# Reshaping an antibody against a Fusarium exonuclease-domain protein

A lysine stands on a strand just past a short proline–isoleucine loop, offering a long carbon stem and a positively charged tip. It belongs to our target, a 3'-5' exonuclease domain-containing protein from Fusarium, whose sequence here may cover just one domain. The binder is an antibody Fv, a pair of heavy and light variable domains.

Target sequence: MISSLTVLKDFIDSIPADATLYLDLEGKSLGRNGTLTIVTILVHPIKVTRLIDVQTLGSAAFTTPGTNGKTIKAILEDPQISKCL

Starting binder: VH: QVQLQQSGAELVKPGASVKLSCKASGYDISNYLTQWVKQRPGQGLEWIGEIHLKLGLINYNQKFKGKATLTVDTSSSTAYMQLSSLTSEDSAVYYCANYPDGSHYWGQGTTLTVSS VL: DVVMTQTPLSLPVSLGDQASISCRSSQSLLSSNGYNYLHWYLQKPGQSPKLLIYKASNRFSGVPDRFSGSGSGTDFTLKISRVEAEDLGVYFCSQSLRIIVTFGGGTKLEIK

Predicted starting complex, target first:
């Protein structure tokens, strides 16, 4: 479980530019007014799963930059990185 | 410590099915990728497939499609592999492997013997 | 499928010798991020495989520094600078760049 910004930055830095991400979103009352609690990401070709604790980290889970300035938000929006739900 | 504990040796007849288990202690196996590998005596390793229950991900080596079926039981933190229509070619040691938190864990292996 | 070819199949050595094992892939294992998704495992007699080297050149935690990996693209080498008795067993390379994982045929490191 990733519950600190230091560990989150290390994870962001580990994601290859040519990765495929397999994602699951967990939350409370998911819908128009729901909140995310956990984001689960499997990174191919590393084949390692990380669980991001959005309940603890809040919006910082998506906006915190790694060493190269990339954020989870930017990675999820990058059309060169394949995503599967 | 984290361990993958596999079920004990199996002696089965041709044409039967068997269900092998791989239990994770210390974490919920359904949150992570579990891989299965076959090793026949004196031979190399063959990747059978992988399952990630939480992500709904199941991939098989084409050679094992129809032979192997992978499942996970969240309540027991146990991965399963069912092998069907057994032949002598299925006699092997079968390993499960799992990679939680950047670690590399392999079970101890299960020996399957298919004999008449 | 990516075909992995190891040489030699058997490598007899004396203790203290340097050992070198080759692994070739039918397709490049180099990703656009600069990493090669080639890994080395050791299976000691009666044990399950253990990870030694990941992404071509990175020693896994607890692996002695006498083990080193090198290579890029399709050609990879595992070296043991001074073989010890605990190093005996079968070495496998593998690739994880593709969804279907494939292994080399193995190299048995054994005493002359």

Nothing here is measured: every structure and outcome is a computer prediction. Binder residues carry H: for the heavy chain or L: for the light chain, and target residues have no prefix. Numbering runs sequentially along each chain and follows no antibody convention.

At the start, the lysine, Lys47, meets both chains. The heavy chain covers the strands around Tyr22, Glu26 and Thr49, while the light chain faces the loops at Pro16 and Pro45. Each design is made from the best design so far and compared with it.

## Design 1: L:S32E and L:Y37H

In CDR-L1, L:Ser32 grazes Ala17 and Asp18, and L:Tyr37 rests against Pro45 and Ile46. Would glutamate and histidine here strengthen the binder's grip?

Result: No, the predicted grip weakens, and both replacements are dropped. The binder has no reliable placement, so its new contacts are unknown. Glutamate may repel Asp18, or histidine may cover the nonpolar loop poorly; this design cannot separate the two.

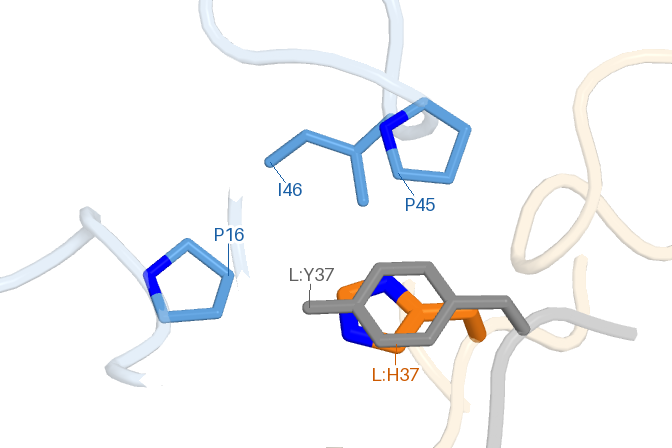
L:Y37H near Pro16, Pro45 and Ile46, with the old side chain gray, the new one orange and target residues blue. In every panel, a dashed line is a polar contact in that particular model; some don't hold up in repeat predictions, and the text doesn't count them.

## Design 2: H:G102N and L:R98L

H:Gly102 in CDR-H3 brushes Val48 and Arg50, and L:Arg98 in CDR-L3 only just reaches Lys47. How do asparagine and leucine change binding?

Result: They leave predicted binding about as is and are not kept. The asparagine finds no lasting partner, and the leucine skims His44. Hydrogen bonds appear from H:Lys54 to Thr40 and from L:Ser31 to Asp18, without evident benefit. Both replaced positions seem peripheral.

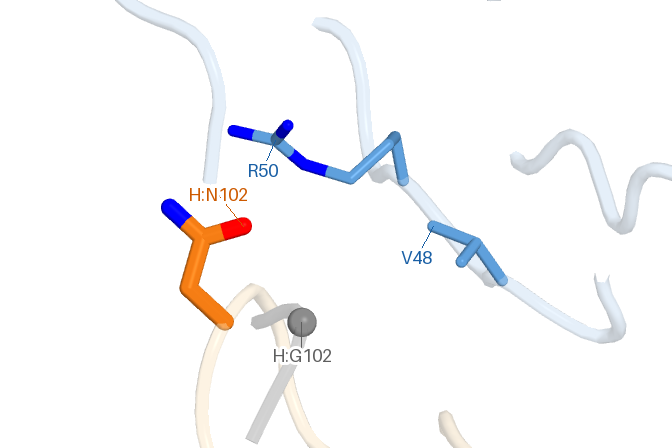
H:G102N shown with Val48 and Arg50.

## Design 3: H:K54G, H:L57H and L:Y37D

In CDR-H2, H:Lys54 lies against Asp24, Glu26 and Thr40, forming a salt bridge with Glu26, while H:Leu57 leans on Tyr22. L:Tyr37 covers Pro45 and Ile46. Does binding survive glycine, histidine and aspartate at these respective positions?

Result: No, predicted binding weakens sharply, and all three are discarded. No dependable pose emerges. Removing a positive charge while making two packing residues more polar plausibly costs several footholds, but no single replacement can be blamed.

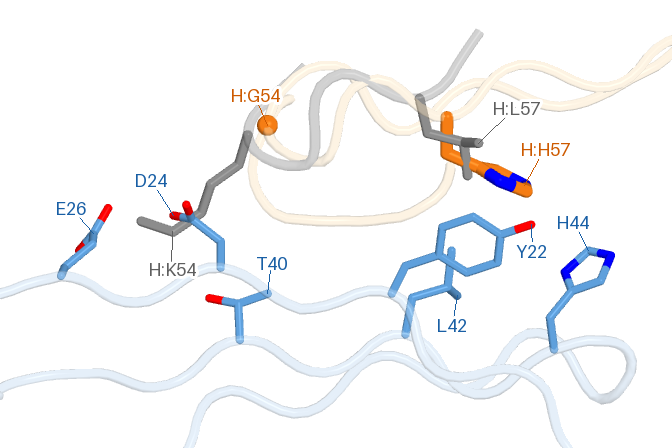
H:L57H and H:K54G with Tyr22, Asp24, Glu26, Thr40, Leu42 and His44.

## Design 4: H:E50Y

H:Glu50, at the base of CDR-H2, forms a salt bridge with Lys47. Is a tyrosine likely to reinforce the interaction?

Result: No, it is likely to undermine it severely, so glutamate stays. The model cannot place this binder with confidence. Tyrosine removes the lysine's only salt-bridge partner in this design, and its ring may also crowd the site.

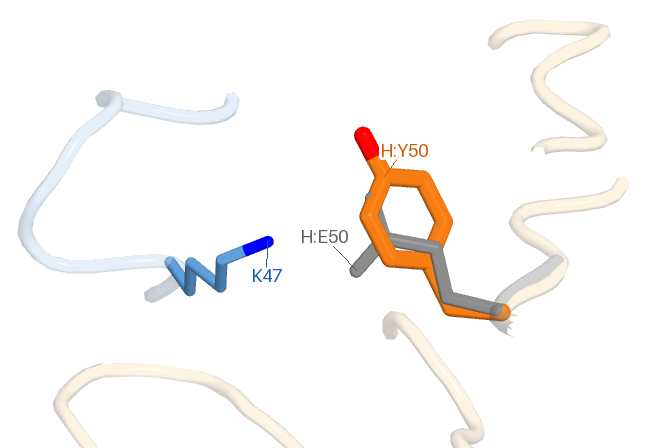
H:E50Y beside Lys47, laid onto the earlier design's pose.

## Design 5: L:V101E

L:Val101 in CDR-L3 makes only glancing contact with Lys47. Would glutamate tighten the binder's hold?

Result: Yes, it strengthens predicted binding, and this becomes the best design so far. L:Glu101 lies along Lys47 and forms a salt bridge with it. The likely advantage is that glutamate supplies both reach and opposite charge, which valine lacks. Elsewhere, L:Asn33 gains contact with Ser14 and L:Ile99 with His44, while H:Lys54 loses its packing against Glu26 and L:Leu97 eases off Pro45.

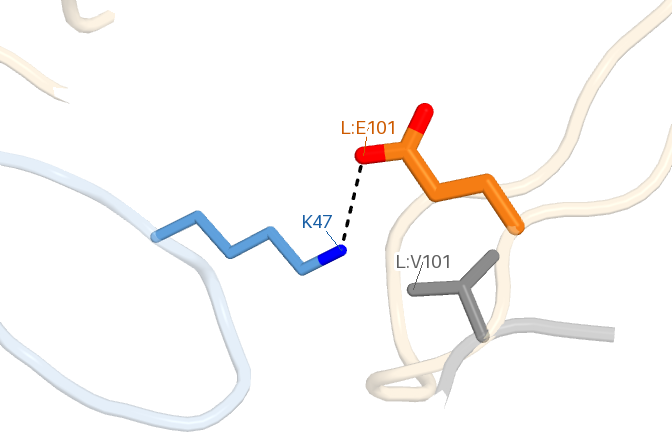
L:V101E beside Lys47.

## Design 6: L:N33D

L:Asn33 in CDR-L1 now touches Ser14 and hydrogen-bonds to its backbone. What does aspartate, similar in shape but charged, do to binding?

Result: It leaves computed binding essentially unchanged, and asparagine is retained. L:Asp33 settles against Pro16 instead of Ser14, and L:Ser32 gains a hydrogen bond to Asp18. The loop appears to trade one set of contacts for a comparable one.

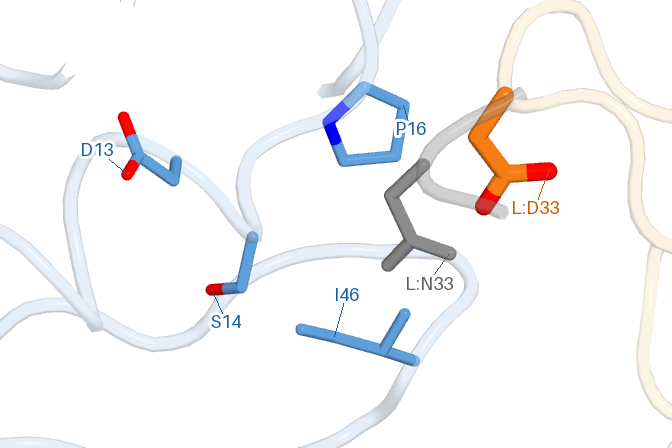
L:N33D with Asp13, Ser14, Pro16 and Ile46.

## Design 7: H:Y32I, H:E50G and L:S32Q

H:Tyr32 in CDR-H1 lies against Thr49 and Leu51. H:Glu50 touches and salt-bridges Lys47, and L:Ser32 hydrogen-bonds to the backbone of Ala17. Does binding come through isoleucine, glycine and glutamine intact?

Result: No, it is predicted to weaken greatly, and none is carried forward. The binder's position becomes uncertain. Losing H:Glu50 is a reasonable suspect given design 4, although the other replacements may contribute.

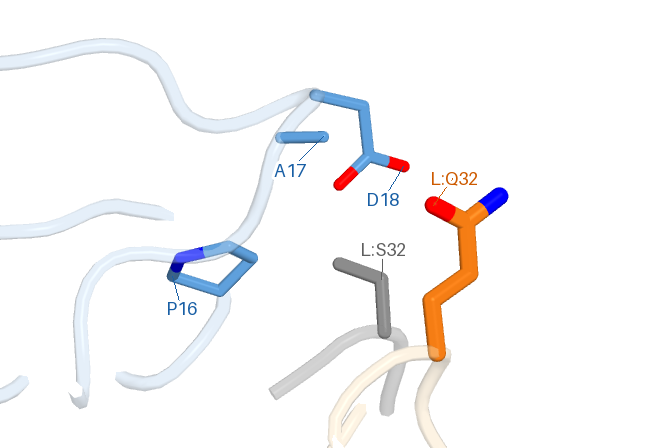
L:S32Q with Pro16, Ala17 and Asp18, laid onto the earlier design's pose.

## Design 8: L:L97M and L:E101G

In CDR-L3, L:Leu97 lightly touches Pro45 and Ile46, while L:Glu101 holds its salt bridge with Lys47. Are methionine and glycine likely to reinforce the interaction?

Result: No, they are predicted to undermine it, and the pair is set aside. L:Met97 meets Pro45 and hydrogen-bonds through its backbone to His44, but L:Gly101 hardly reaches Lys47. The lost salt bridge probably outweighs those gains, which would agree with design 5.

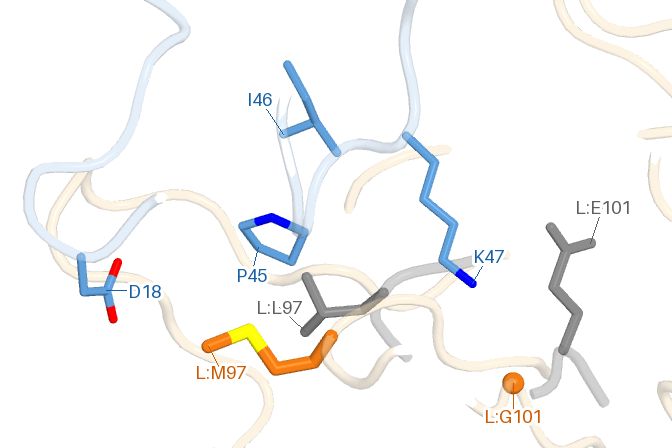
L:L97M and L:E101G with Asp18, Pro45, Ile46 and Lys47.

## Design 9: L:S96R

L:Ser96, also in CDR-L3, is at the fringe of Pro45 and Ile46. Would arginine improve the grip?

Result: No, the modelled grip weakens, so serine stays. Arginine makes the same faint contacts, which leaves the decline unexplained. Its bulk or charge may simply sit badly in this loop.

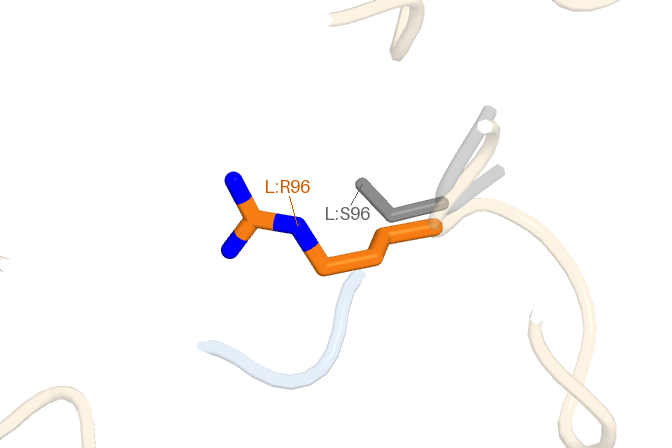
L:S96R, with no target residue close enough to be drawn.

## Design 10: H:Y32L

H:Tyr32 lies against Thr49 and Leu51. How does leucine, as a lone replacement, affect binding?

Result: Predicted binding stays about level, and tyrosine is kept. Leucine has no consistent target contact, and H:Asn31 loses Leu51. Meanwhile H:Asn59 hydrogen-bonds to His44 and H:Tyr99 moves against Lys47. These gains may compensate, suggesting that the aromatic ring is dispensable in this design.

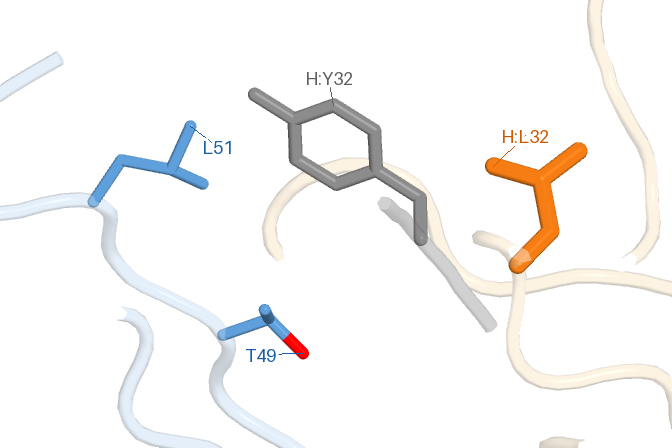
H:Y32L with Thr49 and Leu51.

## Design 11: L:L97W

L:Leu97 just brushes Pro45 and Ile46. Does binding survive the much larger tryptophan?

Result: Yes, it is predicted to remain intact but no better, so leucine stays. The ring spans Pro16, Asp18, Pro45 and Ile46. H:Lys54 regains packing against Glu26 and hydrogen-bonds to Thr40, while L:Asn33 leaves Ser14. There seems to be room for bulk here, but more contact does not guarantee a better design.

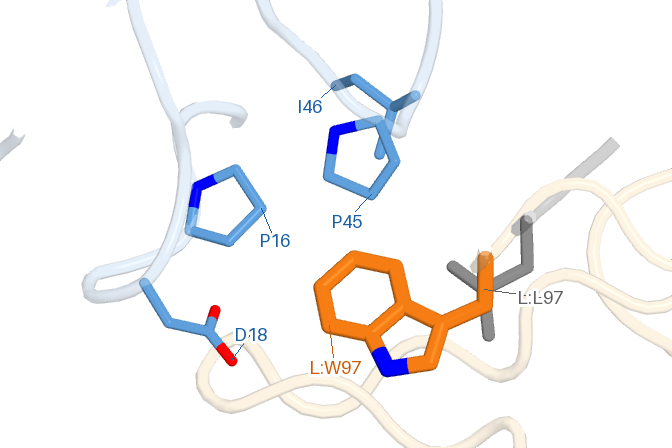
L:L97W with Pro16, Asp18, Pro45 and Ile46.

## Design 12: H:K54R, H:H104E and L:N33D

H:Lys54 now touches Asp24 and forms salt bridges with it and Glu26. H:His104 in CDR-H3 has no regular target contact, and L:Asn33 engages Ser14. Are arginine, glutamate and aspartate likely to reinforce the interaction?

Result: Yes, the model expects reinforcement, and all three enter the best design so far. H:Arg54 keeps the Glu26 salt bridge and lies against Thr40 and Leu51. H:Glu104 finds no partner, and L:Asp33 meets Pro16.

The surroundings shift too. H:Gln35 and H:Tyr99 hydrogen-bond to Lys47 as the H:Glu50 salt bridge disappears, so that particular pairing is not indispensable. H:His52 hydrogen-bonds to Thr49, while H:Asn31 and H:Tyr32 let go of Leu51. Arginine's broad, charged end is a plausible source of the gain, since L:N33D alone makes little difference, but this design does not isolate it.

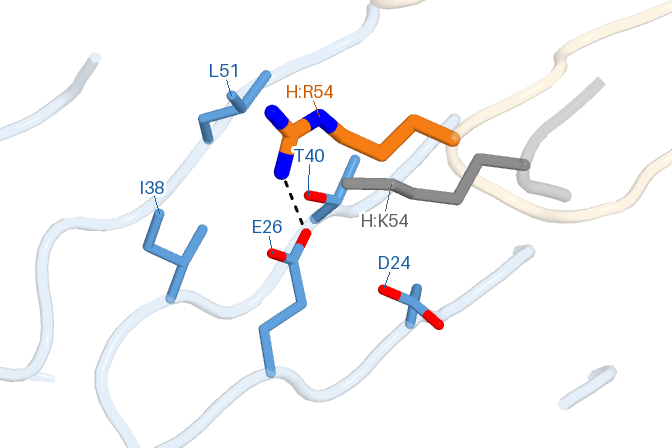
H:K54R with Asp24, Glu26, Ile38, Thr40 and Leu51.

## Design 13: H:L57M and L:S32K

H:Leu57 leans on Tyr22, and L:Ser32 now touches Asp18 and hydrogen-bonds with it through both side chain and backbone. Would methionine and lysine strengthen the grip?

Result: Yes, predicted binding strengthens, and both join the best design so far. H:Met57 keeps Tyr22 and also reaches Leu42. L:Lys32 stays against Asp18 and retains a hydrogen bond from its own backbone, though the other hydrogen bonds go, as does that of L:Ser31 to Asp18. Flexible methionine may fit the nonpolar patch better, and lysine may suit the nearby negative charge even without a salt bridge. Either could account for the gain.

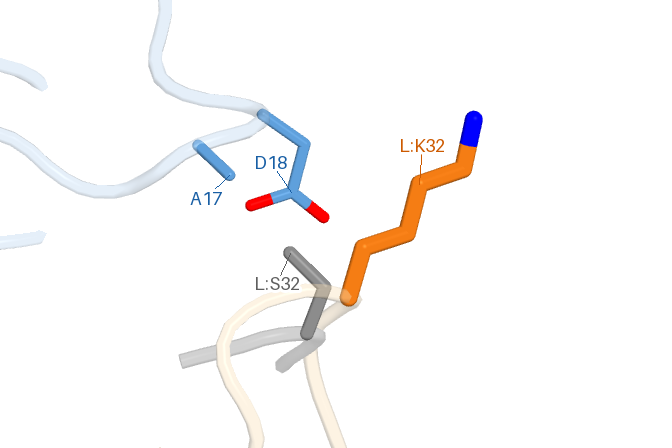
L:S32K with Ala17 and Asp18.

## Design 14: H:R54N

H:Arg54 salt-bridges Glu26, hydrogen-bonds to Thr40 and rests against Thr40 and Leu51. What happens to binding with asparagine?

Result: Modelled binding erodes, so arginine remains. Asparagine merely grazes Asp24. H:Met57 also loses Leu42, and L:Leu97 loses a backbone hydrogen bond to His44. This position appears to need length and positive charge, which lysine and arginine both supply.

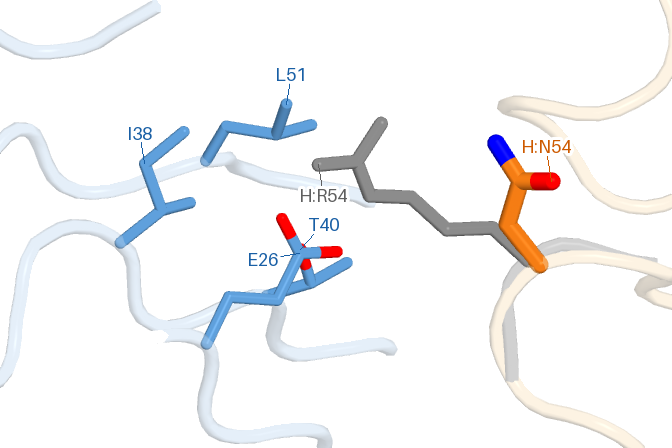
H:R54N with Glu26, Ile38, Thr40 and Leu51.

## Design 15: H:H52S

H:His52 in CDR-H2 sits against Leu42 and hydrogen-bonds to Thr49. Does binding survive serine intact?

Result: No, predicted binding falls steeply, and histidine is retained. No trustworthy pose is found. Serine can form hydrogen bonds, but is probably too short to reach Thr49 and cover Leu42 as the ring does.

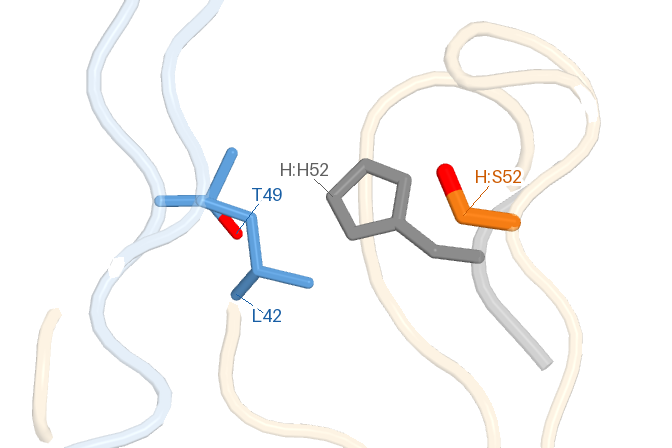
H:H52S with Leu42 and Thr49.

## Design 16: H:Y32H

H:Tyr32 now rests against Thr49 alone. Is histidine likely to reinforce the interaction?

Result: No, it is expected to undermine it, and tyrosine stays. Histidine scarcely reaches Thr49. H:Asn31 regains Leu51, but H:Leu33 and H:His52 both lose Leu42. Since leucine is tolerated here in design 10, the cost may come from a polar ring unsettling its neighbours, although the two designs have different backgrounds.

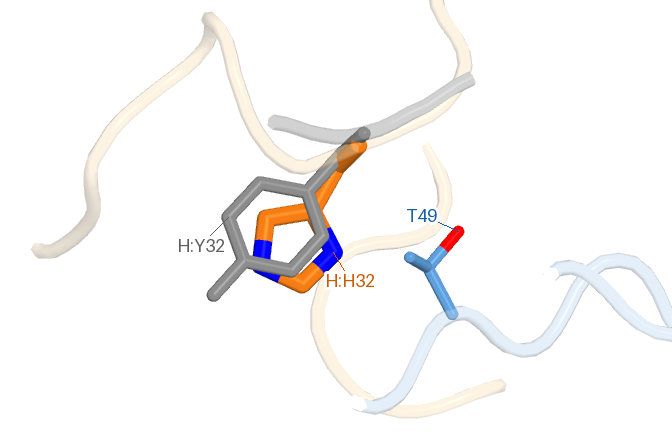
H:Y32H beside Thr49.

## The best design overall

Design 13 is the best, carrying H:K54R, H:L57M, H:H104E, L:S32K, L:N33D and L:V101E. Its predicted binding is far better than that of the start, though the modelled interface is only moderately confident.

Final binder: VH: QVQLQQSGAELVKPGASVKLSCKASGYDISNYLTQWVKQRPGQGLEWIGEIHLRLGMINYNQKFKGKATLTVDTSSSTAYMQLSSLTSEDSAVYYCANYPDGSEYWGQGTTLTVSS VL: DVVMTQTPLSLPVSLGDQASISCRSSQSLLSKDGYNYLHWYLQKPGQSPKLLIYKASNRFSGVPDRFSGSGSGTDFTLKISRVEAEDLGVYFCSQSLRIIETFGGGTKLEIK

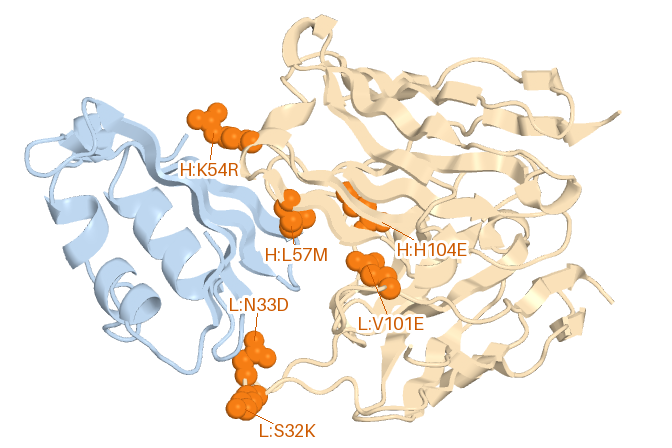
The whole final complex, with the target pale blue, the binder pale orange and side chains that differ from the start as orange spheres.

## What this target wants

The predictions favor surrounding Lys47 with acidic and polar partners. L:Glu101 provides a salt bridge and is the only replacement that helps when tested alone, while H:Gln35 and H:Tyr99 add hydrogen bonds. H:Glu50 is worth keeping even though its bridge is absent from the final model, since both designs that replace it fare much worse.

Across the strands, the predictions favor a long, positive side chain at H:54 for Glu26, and histidine at H:52 to link Leu42 and Thr49. Nonpolar H:Leu33, H:Leu55 and H:Met57 together cover the patch around Tyr22 and Leu42. At the loops, L:Tyr37 covers Pro45 and Ile46, and L:Lys32 sits beside Asp18, though neither is tested alone. L:Asp33 lies close to the like-charged Asp18 and shows no benefit of its own.

The predictions argue against short side chains at H:52, H:54 and L:101, histidine at H:32 and arginine at L:96. Extra bulk at L:97 is tolerated but brings no predicted gain.